Student: Our target is a WXG100 family type VII secretion target from Actinomycetes, and the site is a helical surface. The binder is a nanobody, with residues numbered sequentially along each chain.

Target sequence: MAINGMQQSEESATRNGVQALEMAFSGITKCRQDVENTKNNLMSHYKGSDGKAFMDLVTAWEEKADVILVNVQDMIETLNQTLSEHGKQQGAAVDSINREYAQSDAVFDALRG

Starting nanobody: QVQLVETGGGLVQPGGSLRLSCTASGFTLRDYFMRWVRQAPGKGLEWLSGIARRSGFITYADSVKGRFTISRDNAKNTLYLQMNSLQPDDTAVYFCAALGLRYDSSSRRRRLRQYWGQGTQVTVSS

Predicted complex (target, then binder):
């Protein structure tokens, strides 16, 4: 039936989205660490008010990166839940269709009788 | 009250192994992005590994990939870090941290929530 092909196409796109989000998560995590390393290296050379302003700016950036990382994880969780629900709905729909065909055949045979 | 408590640190010789534990109380570990972070003497924080909330997707820093293994036991509300092939430059205070977004009714916004443990000292020396 055509229903299966459309749901499989949507599931494949969802799986590709999960993979892309996992790659993005790893990349942002690495970038955040590079920023932290740079911050600490430069801190040894900057003292006083200029150093504090730089530290505050970088810390604010790191906080935004952490928000993004949590949101990306939430999106991954949502997509994985969607994949699980699609699997359950697809199985239930197939079973329902098969039951309807069997029931229709039985009613048709009884009417002939 | 929220608390993260790390245990399992100590002195180990180069090439040795340690397993760190981090037990959470006051919140459910699975609802947060959990991570291990360390701070060597005179250095900044170095992220080591993280485990995603419910999905359990795991990431590692290149410096520890292949030597360290993060894991989680949701029934015990405990995070683990198995550390193998330890070298002197692994000497640091190791922290576990929880990161999440929680709805804040006073601001009516989801706010970043971050919890840190007290840390556990790992010393790798002959």
């Amino acid at each position: 039936m055509a229903i299966n092909g459309m749901q499989q196409s949507e599931e494949s796109a969802t799986r590709n989205g999960v993979q892309a989000l996992e790659m993005a998560f790893s990349g942002i995590t690495k970038c955040r660490q590079d920023v932290e390393n740079t911050k600490n290296n430069l801190m040894s050379h900057y003292k006083g008010s200029d150093g504090k302003a730089f530290m505050d700016l970088v810390t604010a950036w790191e906080e935004k990166a952490d928000v993004i990382l949590v949101n990306v994880q939430d999106m991954i969780e949502t997509l994985n839940q969607t994949l699980s629900e699609h699997g359950k709905q697809q199985g239930a729909a197939v079973d329902s269709i098969n039951r309807e065909y069997a029931q229709s055949d039985a009613v048709f045979d009884a009417l002939r009788g | 009250q929220v608390q993260l408590v790390e245990t399992g640190g100590g002195l180990v010789q180069p090439g040795g192994s340690l397993r760190l534990s981090c037990t959470a109380s006051g919140f459910t570990l699975r609802d947060y992005f959990m991570r291990w972070v360390r701070q060597a003497p005179g250095k900044g924080l170095e992220w080591l590994s993280g485990i995603a909330r419910r999905s359990g997707f795991i990431t590692y820093a290149d410096s520890v990939k292949g030597r360290f293994t993060i894991s989680r036991d949701n029934a015990k509300n405990t995070l683990y870090l198995q550390m193998n092939s330890l070298q002197p430059d692994d000497t640091a205070v190791y922290f576990c941290a929880a990161l999440g977004l929680r709805y804040d009714s006073s601001s009516r916004r989801r706010r970043l929530r971050q919890y840190w443990g007290q840390g556990t000292q790992v010393t790798v020396s002959s």

How should I read the variants?

Tutor: The interfaces are computer models and the binding effects are predicted by scoring them, so neither is measured. The site mixes hydrophobic target residues, such as F25, V67 and V70, with acidic ones, such as D66, D74 and E77. All mutations are in the nanobody, and each variant is compared with the parent sequence, the best design so far.

Student: What does L112→H do in CDR3?

Tutor: It is predicted to bind more weakly. Leucine rests against target V67, and a polar histidine probably suits that hydrophobic neighbor less well. The variant has no reliable pose in which to check this. L112 stays.

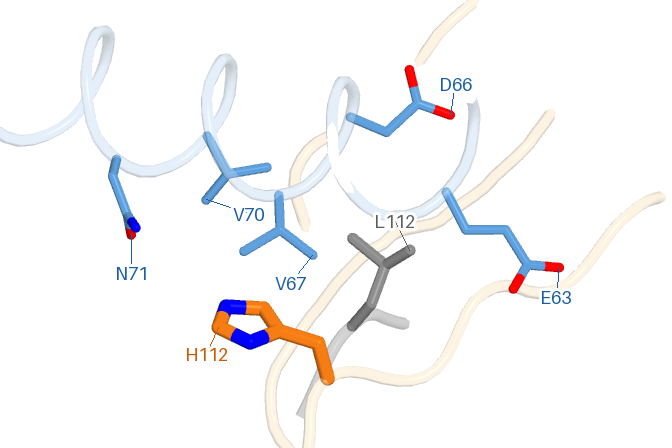
L112→H near target D66, V67 and V70, with the old side chain gray, the new one orange and target residues blue. Dashes in these pictures mark polar contacts in a single prediction; the text follows the consensus of the predictions, so the two can differ.

Student: And L112→I?

Tutor: Predicted affinity decreases sharply. Isoleucine is just as hydrophobic, yet the model cannot place this binder with confidence. Branching next to the backbone may keep it from meeting target V67 as leucine does.

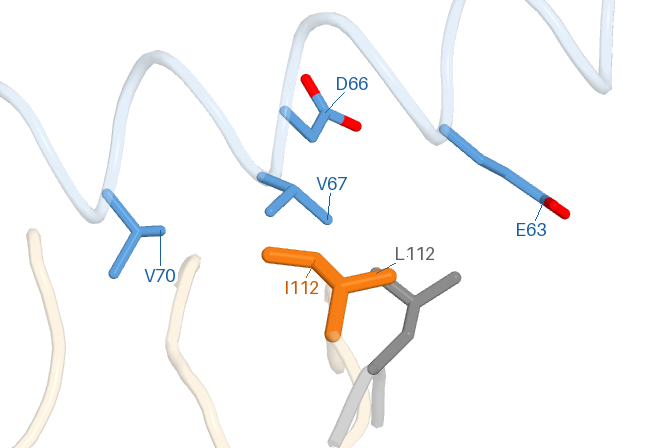
L112→I beside target E63, D66, V67 and V70.

Student: What about F33→Y + R53→K + R54→N, across CDR1 and CDR2?

Tutor: This variant ranks better and becomes the parent sequence. The ring at 33 trades contact with target F25 for Q73, a polar partner that may suit tyrosine. Lysine preserves arginine's salt bridge from 53 to target D74, and N54 lies against target E77 as R54 did. The mutations arrive together, so none can take the credit alone.

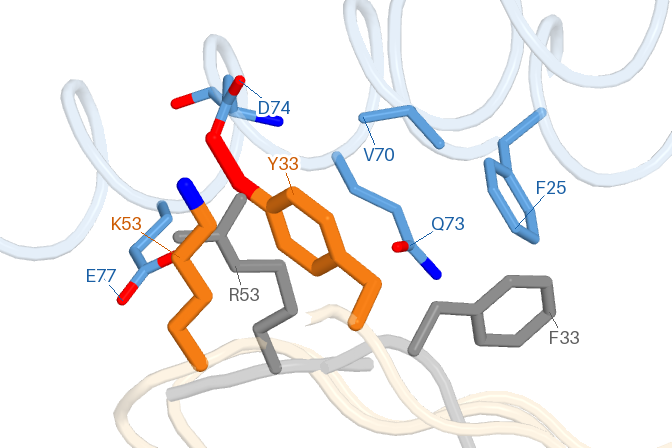
F33→Y and R53→K with target F25, Q73, D74 and E77.

Student: How does R35→G + L99→Y + L101→H fare?

Tutor: It ranks far worse, with no dependable pose. In the parent, R35 of CDR1 pairs with target D66, while in CDR3, L99 touches target D66 and V70, and L101 also meets V70. Losing the charge could hurt, as could putting larger, more polar rings around that valine.

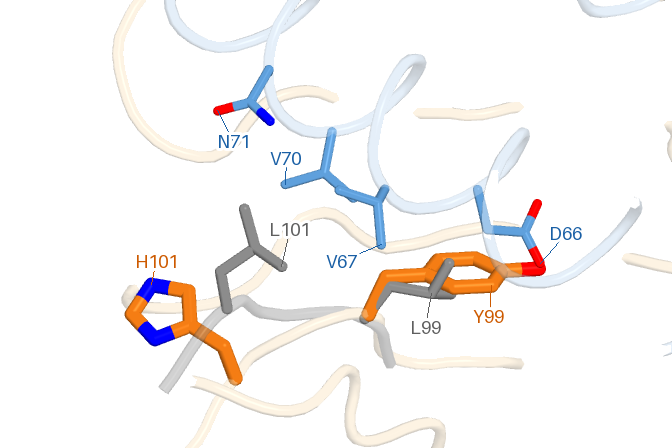
L99→Y and L101→H laid onto the parent's pose, near target D66, V67 and V70.

Student: Suppose CDR2 takes two tyrosines, A52→Y + F57→Y?

Tutor: That is predicted to diminish binding greatly. A52 has no consistent partner in the parent, whereas F57 nestles against target E22, F25 and I76. The variant's placement is uncertain, so crowding at 52 and a poorly accommodated hydroxyl at 57 are only possibilities.

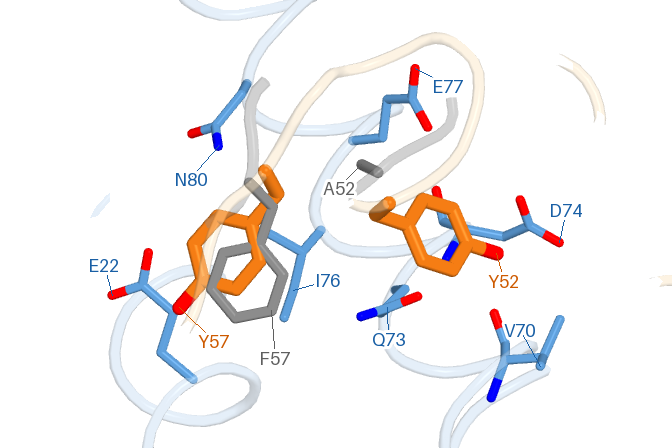
A52→Y + F57→Y on the parent's pose, with target E22, Q73, I76 and E77.

Student: And K53→H + F57→S in the same loop?

Tutor: Much weaker binding is predicted, and no trustworthy pose emerges. Histidine is mostly neutral, so it would poorly replace lysine opposite target D74. Serine is too small to cover the target surface that F57 spans across E22, F25 and I76. Either loss might be enough.

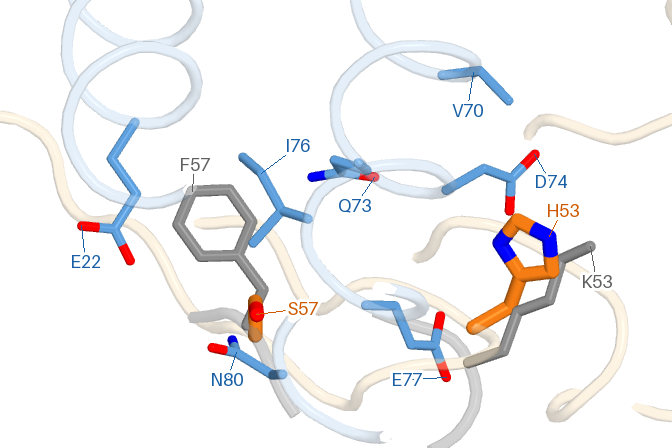
K53→H + F57→S on the parent's pose, with target E22, D74 and I76.

Student: What happens with R35→D + L101→I?

Tutor: The pair is predicted to be very harmful. Aspartate would put a negative charge near target D66, where arginine forms a salt bridge, and isoleucine would reshape the contact with target V70. The model settles on no clear arrangement, and the two effects cannot be separated.

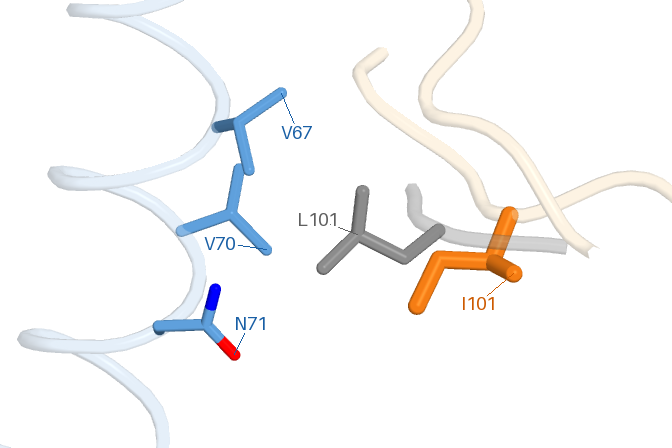
L101→I on the parent's pose, beside target V67, V70 and N71.

Student: What does K53→Y do by itself?

Tutor: It ranks far worse and leaves the pose unresolved. Tyrosine can donate a hydrogen bond but cannot reproduce lysine's salt bridge to target D74. Since nothing else changes, this suggests that positive charge matters at 53.

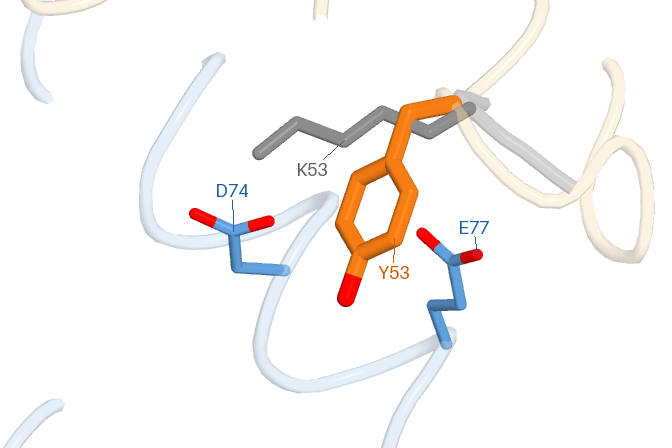
K53→Y on the parent's pose, near target D74 and E77.

Student: How about exchanging the basic residues, R35→K + K53→R?

Tutor: Predicted affinity increases, and this becomes the parent sequence. K35 gives up the salt bridge to target D66 and remains near the target's positive R32. R53 keeps the bridge to target D74 and also reaches E77, adding a salt bridge, a backbone hydrogen bond and close packing. Arginine's broad charged tip plausibly serves both acids, although this variant does not isolate its effect.

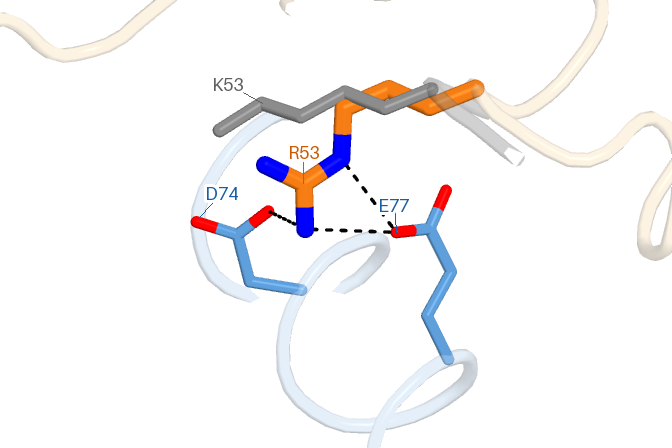
K53→R with target D74 and E77.

Student: What follows from Y33→R + G100→A?

Tutor: The pair is predicted to be harmless, ranking about the same, so the parent stays. In this parent, Y33 lies against target V70, Q73 and D74 and hydrogen bonds to D74 and E77. Arginine keeps the V70 and Q73 contacts and forms a salt bridge with D74, perhaps a fair exchange. In CDR3, G100 only grazes target V70, and alanine finds no lasting partner. Elsewhere, binder D62 gains a bridge to target K30, and binder L112 replaces L99 against target D66.

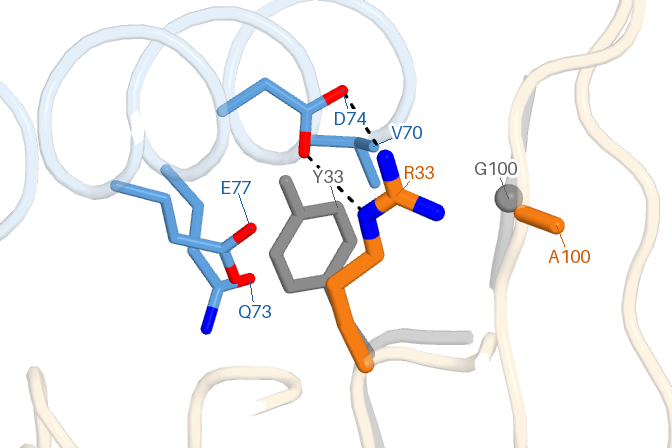
Y33→R + G100→A with target V70, Q73, D74 and E77.

Student: And Y33→G + K35→D + R53→N?

Tutor: This variant is predicted to bind far more weakly, and it cannot be reliably positioned. Glycine removes the ring and its hydrogen bonds, and asparagine removes the charge facing target D74 and E77. Aspartate at 35 might suit target R32 but repel D66. Overall, the binder probably becomes a poorer match for an acidic surface.

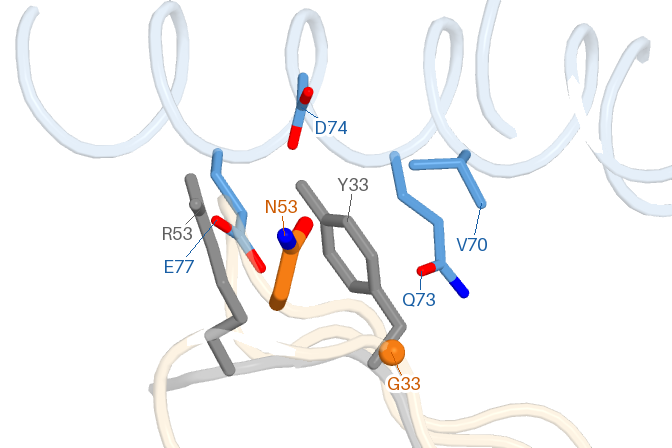
Y33→G and R53→N on the parent's pose, with target V70, Q73, D74 and E77.

Student: What about R53→N alone?

Tutor: Predicted affinity decreases steeply, again without a credible pose. Short, neutral asparagine cannot supply arginine's salt bridges to target D74 and E77. This mutation suffices for a large loss, though that does not show the other two in the previous variant to be harmless.

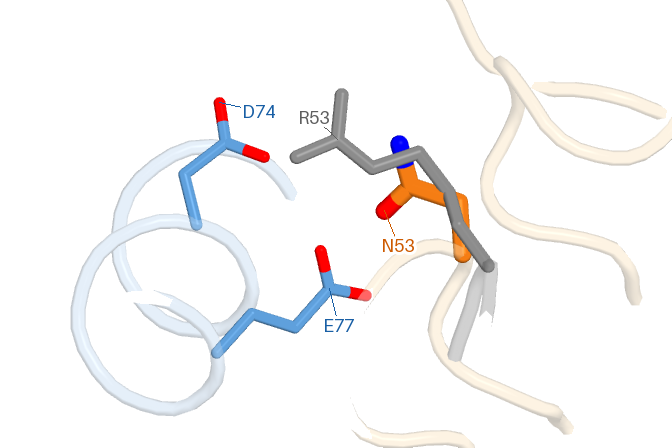
R53→N on the parent's pose, beside target D74 and E77.

Student: How does K35→R + N54→G compare?

Tutor: It ranks worse. R35 regains its bridge to target D66, and position 54 only brushes target E77 with either residue. However, the pose shifts: R53 loses its salt bridge and packing with E77, and framework L45 no longer leans on target E36. A local gain can come with losses elsewhere.

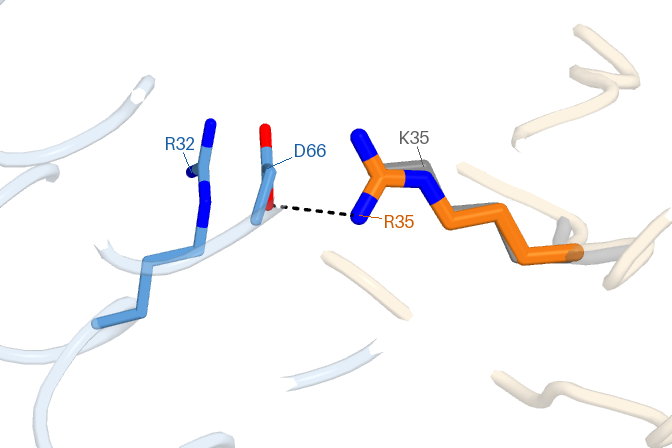
K35→R near target R32 and D66, with the parent laid onto the new pose.

Student: What does F57→L do?

Tutor: It is predicted to diminish binding. Phenylalanine reaches target E22, F25, Q73 and I76, while leucine retains only E22 and Q73. The lost partners are the hydrophobic ones, which suggests that the ring's breadth is useful here.

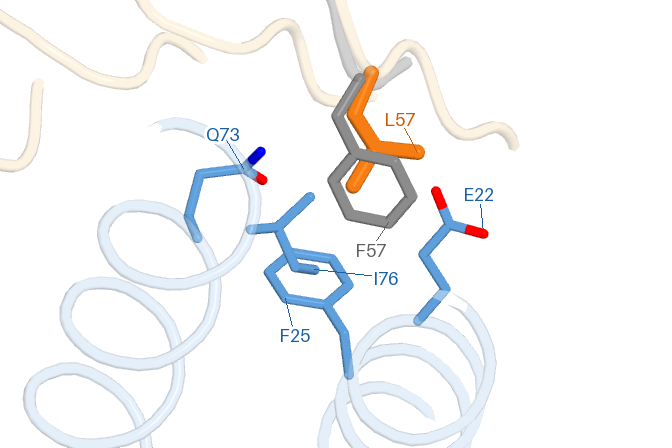
F57→L with target E22, F25, Q73 and I76.

Student: And a charge there, F57→K?

Tutor: That ranks far worse, with no convincing placement. Lysine could in principle pair with target E22, but a flexible, charged chain is probably a poor substitute for a ring against target F25 and I76.

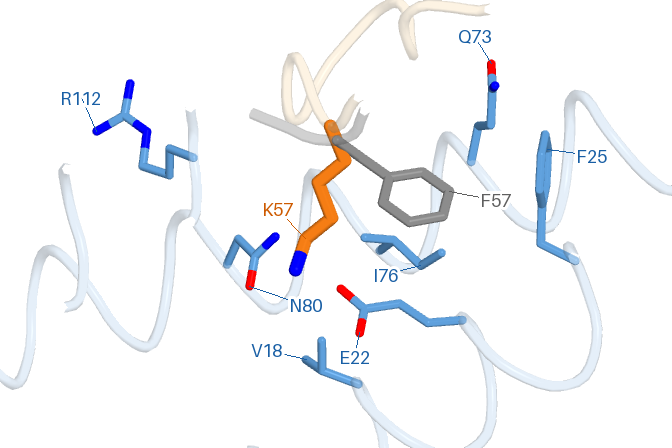
F57→K on the parent's pose, near target E22, F25, Q73 and I76.

Student: What about S55→D + T59→V in CDR2?

Tutor: Together they are predicted to be harmful. Neither residue at 55 holds a steady contact, and valine meets target F25 just as threonine does. Binder A52 gains contact with target Q73 and N54 gains a hydrogen bond to target E77, but R110 in CDR3 loses its bridge to target D74. Extra negative charge may be unwelcome, though the contacts give no clear explanation.

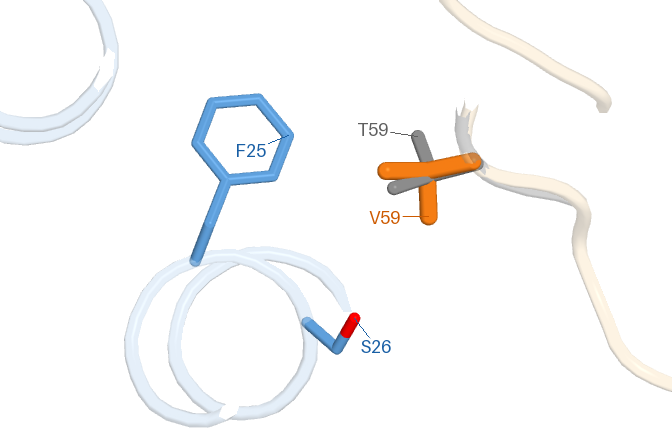
T59→V near target F25 and S26, with the parent laid onto the new pose.

Student: How does K35→H + L112→Y turn out?

Tutor: It is predicted to bind much more weakly, and its pose is uncertain. Histidine largely removes the charge at 35, while tyrosine puts a bulky ring where leucine meets target V67. A poor fit at 112 would agree with the earlier mutations there, but 35 may contribute.

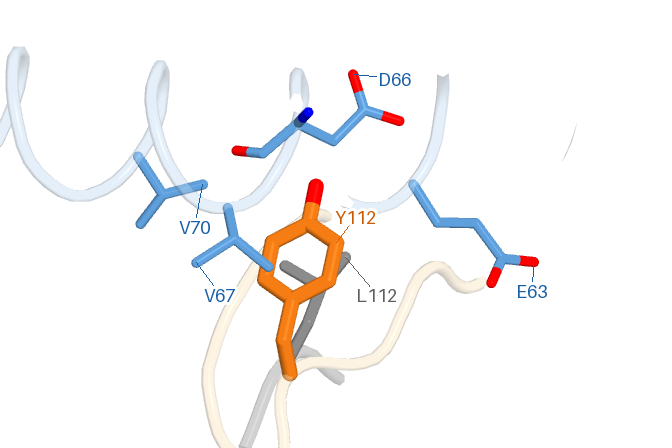
L112→Y on the parent's pose, with target E63, D66, V67 and V70.

Student: And R53→K + F57→L?

Tutor: Predicted affinity decreases. Lysine holds the bridge to target D74 but loses arginine's contacts with target E77. Leucine this time touches target E22 and F25 while missing Q73 and I76, so again it covers only part of phenylalanine's footprint.

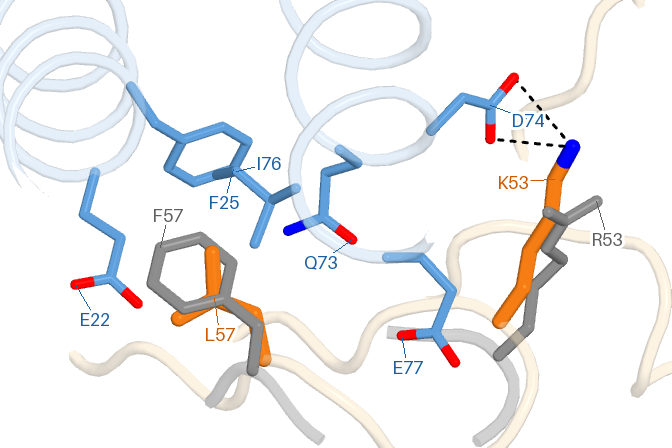
R53→K + F57→L with target E22, F25, Q73, D74, I76 and E77.

Student: What does A52→S do in CDR2?

Tutor: It is predicted to boost binding and is carried forward. Alanine only skims target E77, whereas serine sits against it and forms a hydrogen bond. Binder N54, S55 and G56 also gain backbone hydrogen bonds with E77. In exchange, R53 loses its salt bridge and packing there, and L45 loses a backbone hydrogen bond with target E36. The small hydroxyl may help the whole loop settle around the glutamate.

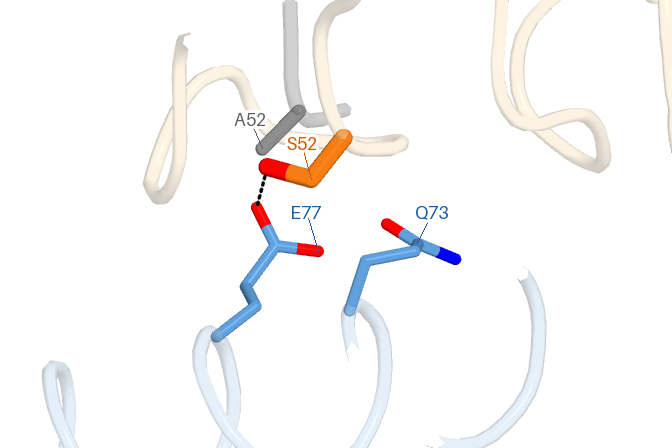
A52→S beside target Q73 and E77.

Student: Which design comes out best overall?

Tutor: That one, which ranks far better than the start. It carries F33→Y + R35→K + A52→S + R54→N, with position 53 back at its original arginine.

Final nanobody: QVQLVETGGGLVQPGGSLRLSCTASGFTLRDYYMKWVRQAPGKGLEWLSGISRNSGFITYADSVKGRFTISRDNAKNTLYLQMNSLQPDDTAVYFCAALGLRYDSSSRRRRLRQYWGQGTQVTVSS

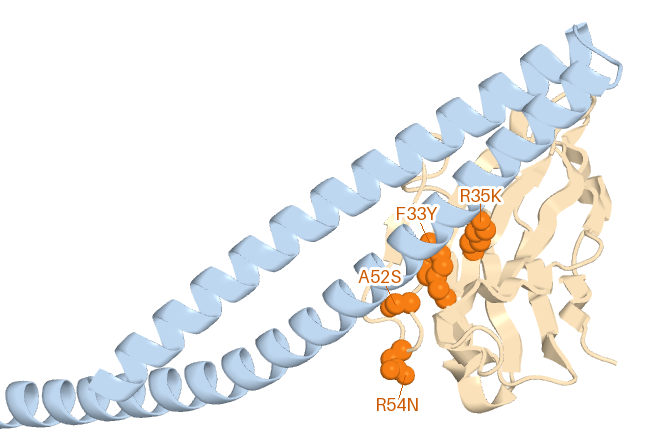
The whole final complex, with the target pale blue, the binder pale orange and side chains that differ from the start as orange spheres.

Student: So what does this target want from a binder?

Tutor: The predictions favor a CDR2 that complements the target's acidic D74 and E77. That means a positive side chain at 53, arginine in the best design, and a small hydrogen-bonding serine at 52, with backbone hydrogen bonds linking the neighboring residues to E77. They also favor phenylalanine at 57, spread across target E22, F25, Q73 and I76, and leucine at 112 against target V67.

Binder L99 and L101 cover target V70, and position 35 is basic in every parent, but these change only in combinations, so their individual roles are less certain. Position 33 appears more tolerant, accommodating an aromatic ring or arginine. Framework L45 and W47 meet the target around T29, Q33 and E36 and are never varied.

The predictions argue against a neutral residue at 53, a smaller or charged one at 57, and replacing leucine at 112, even with something as similar as isoleucine.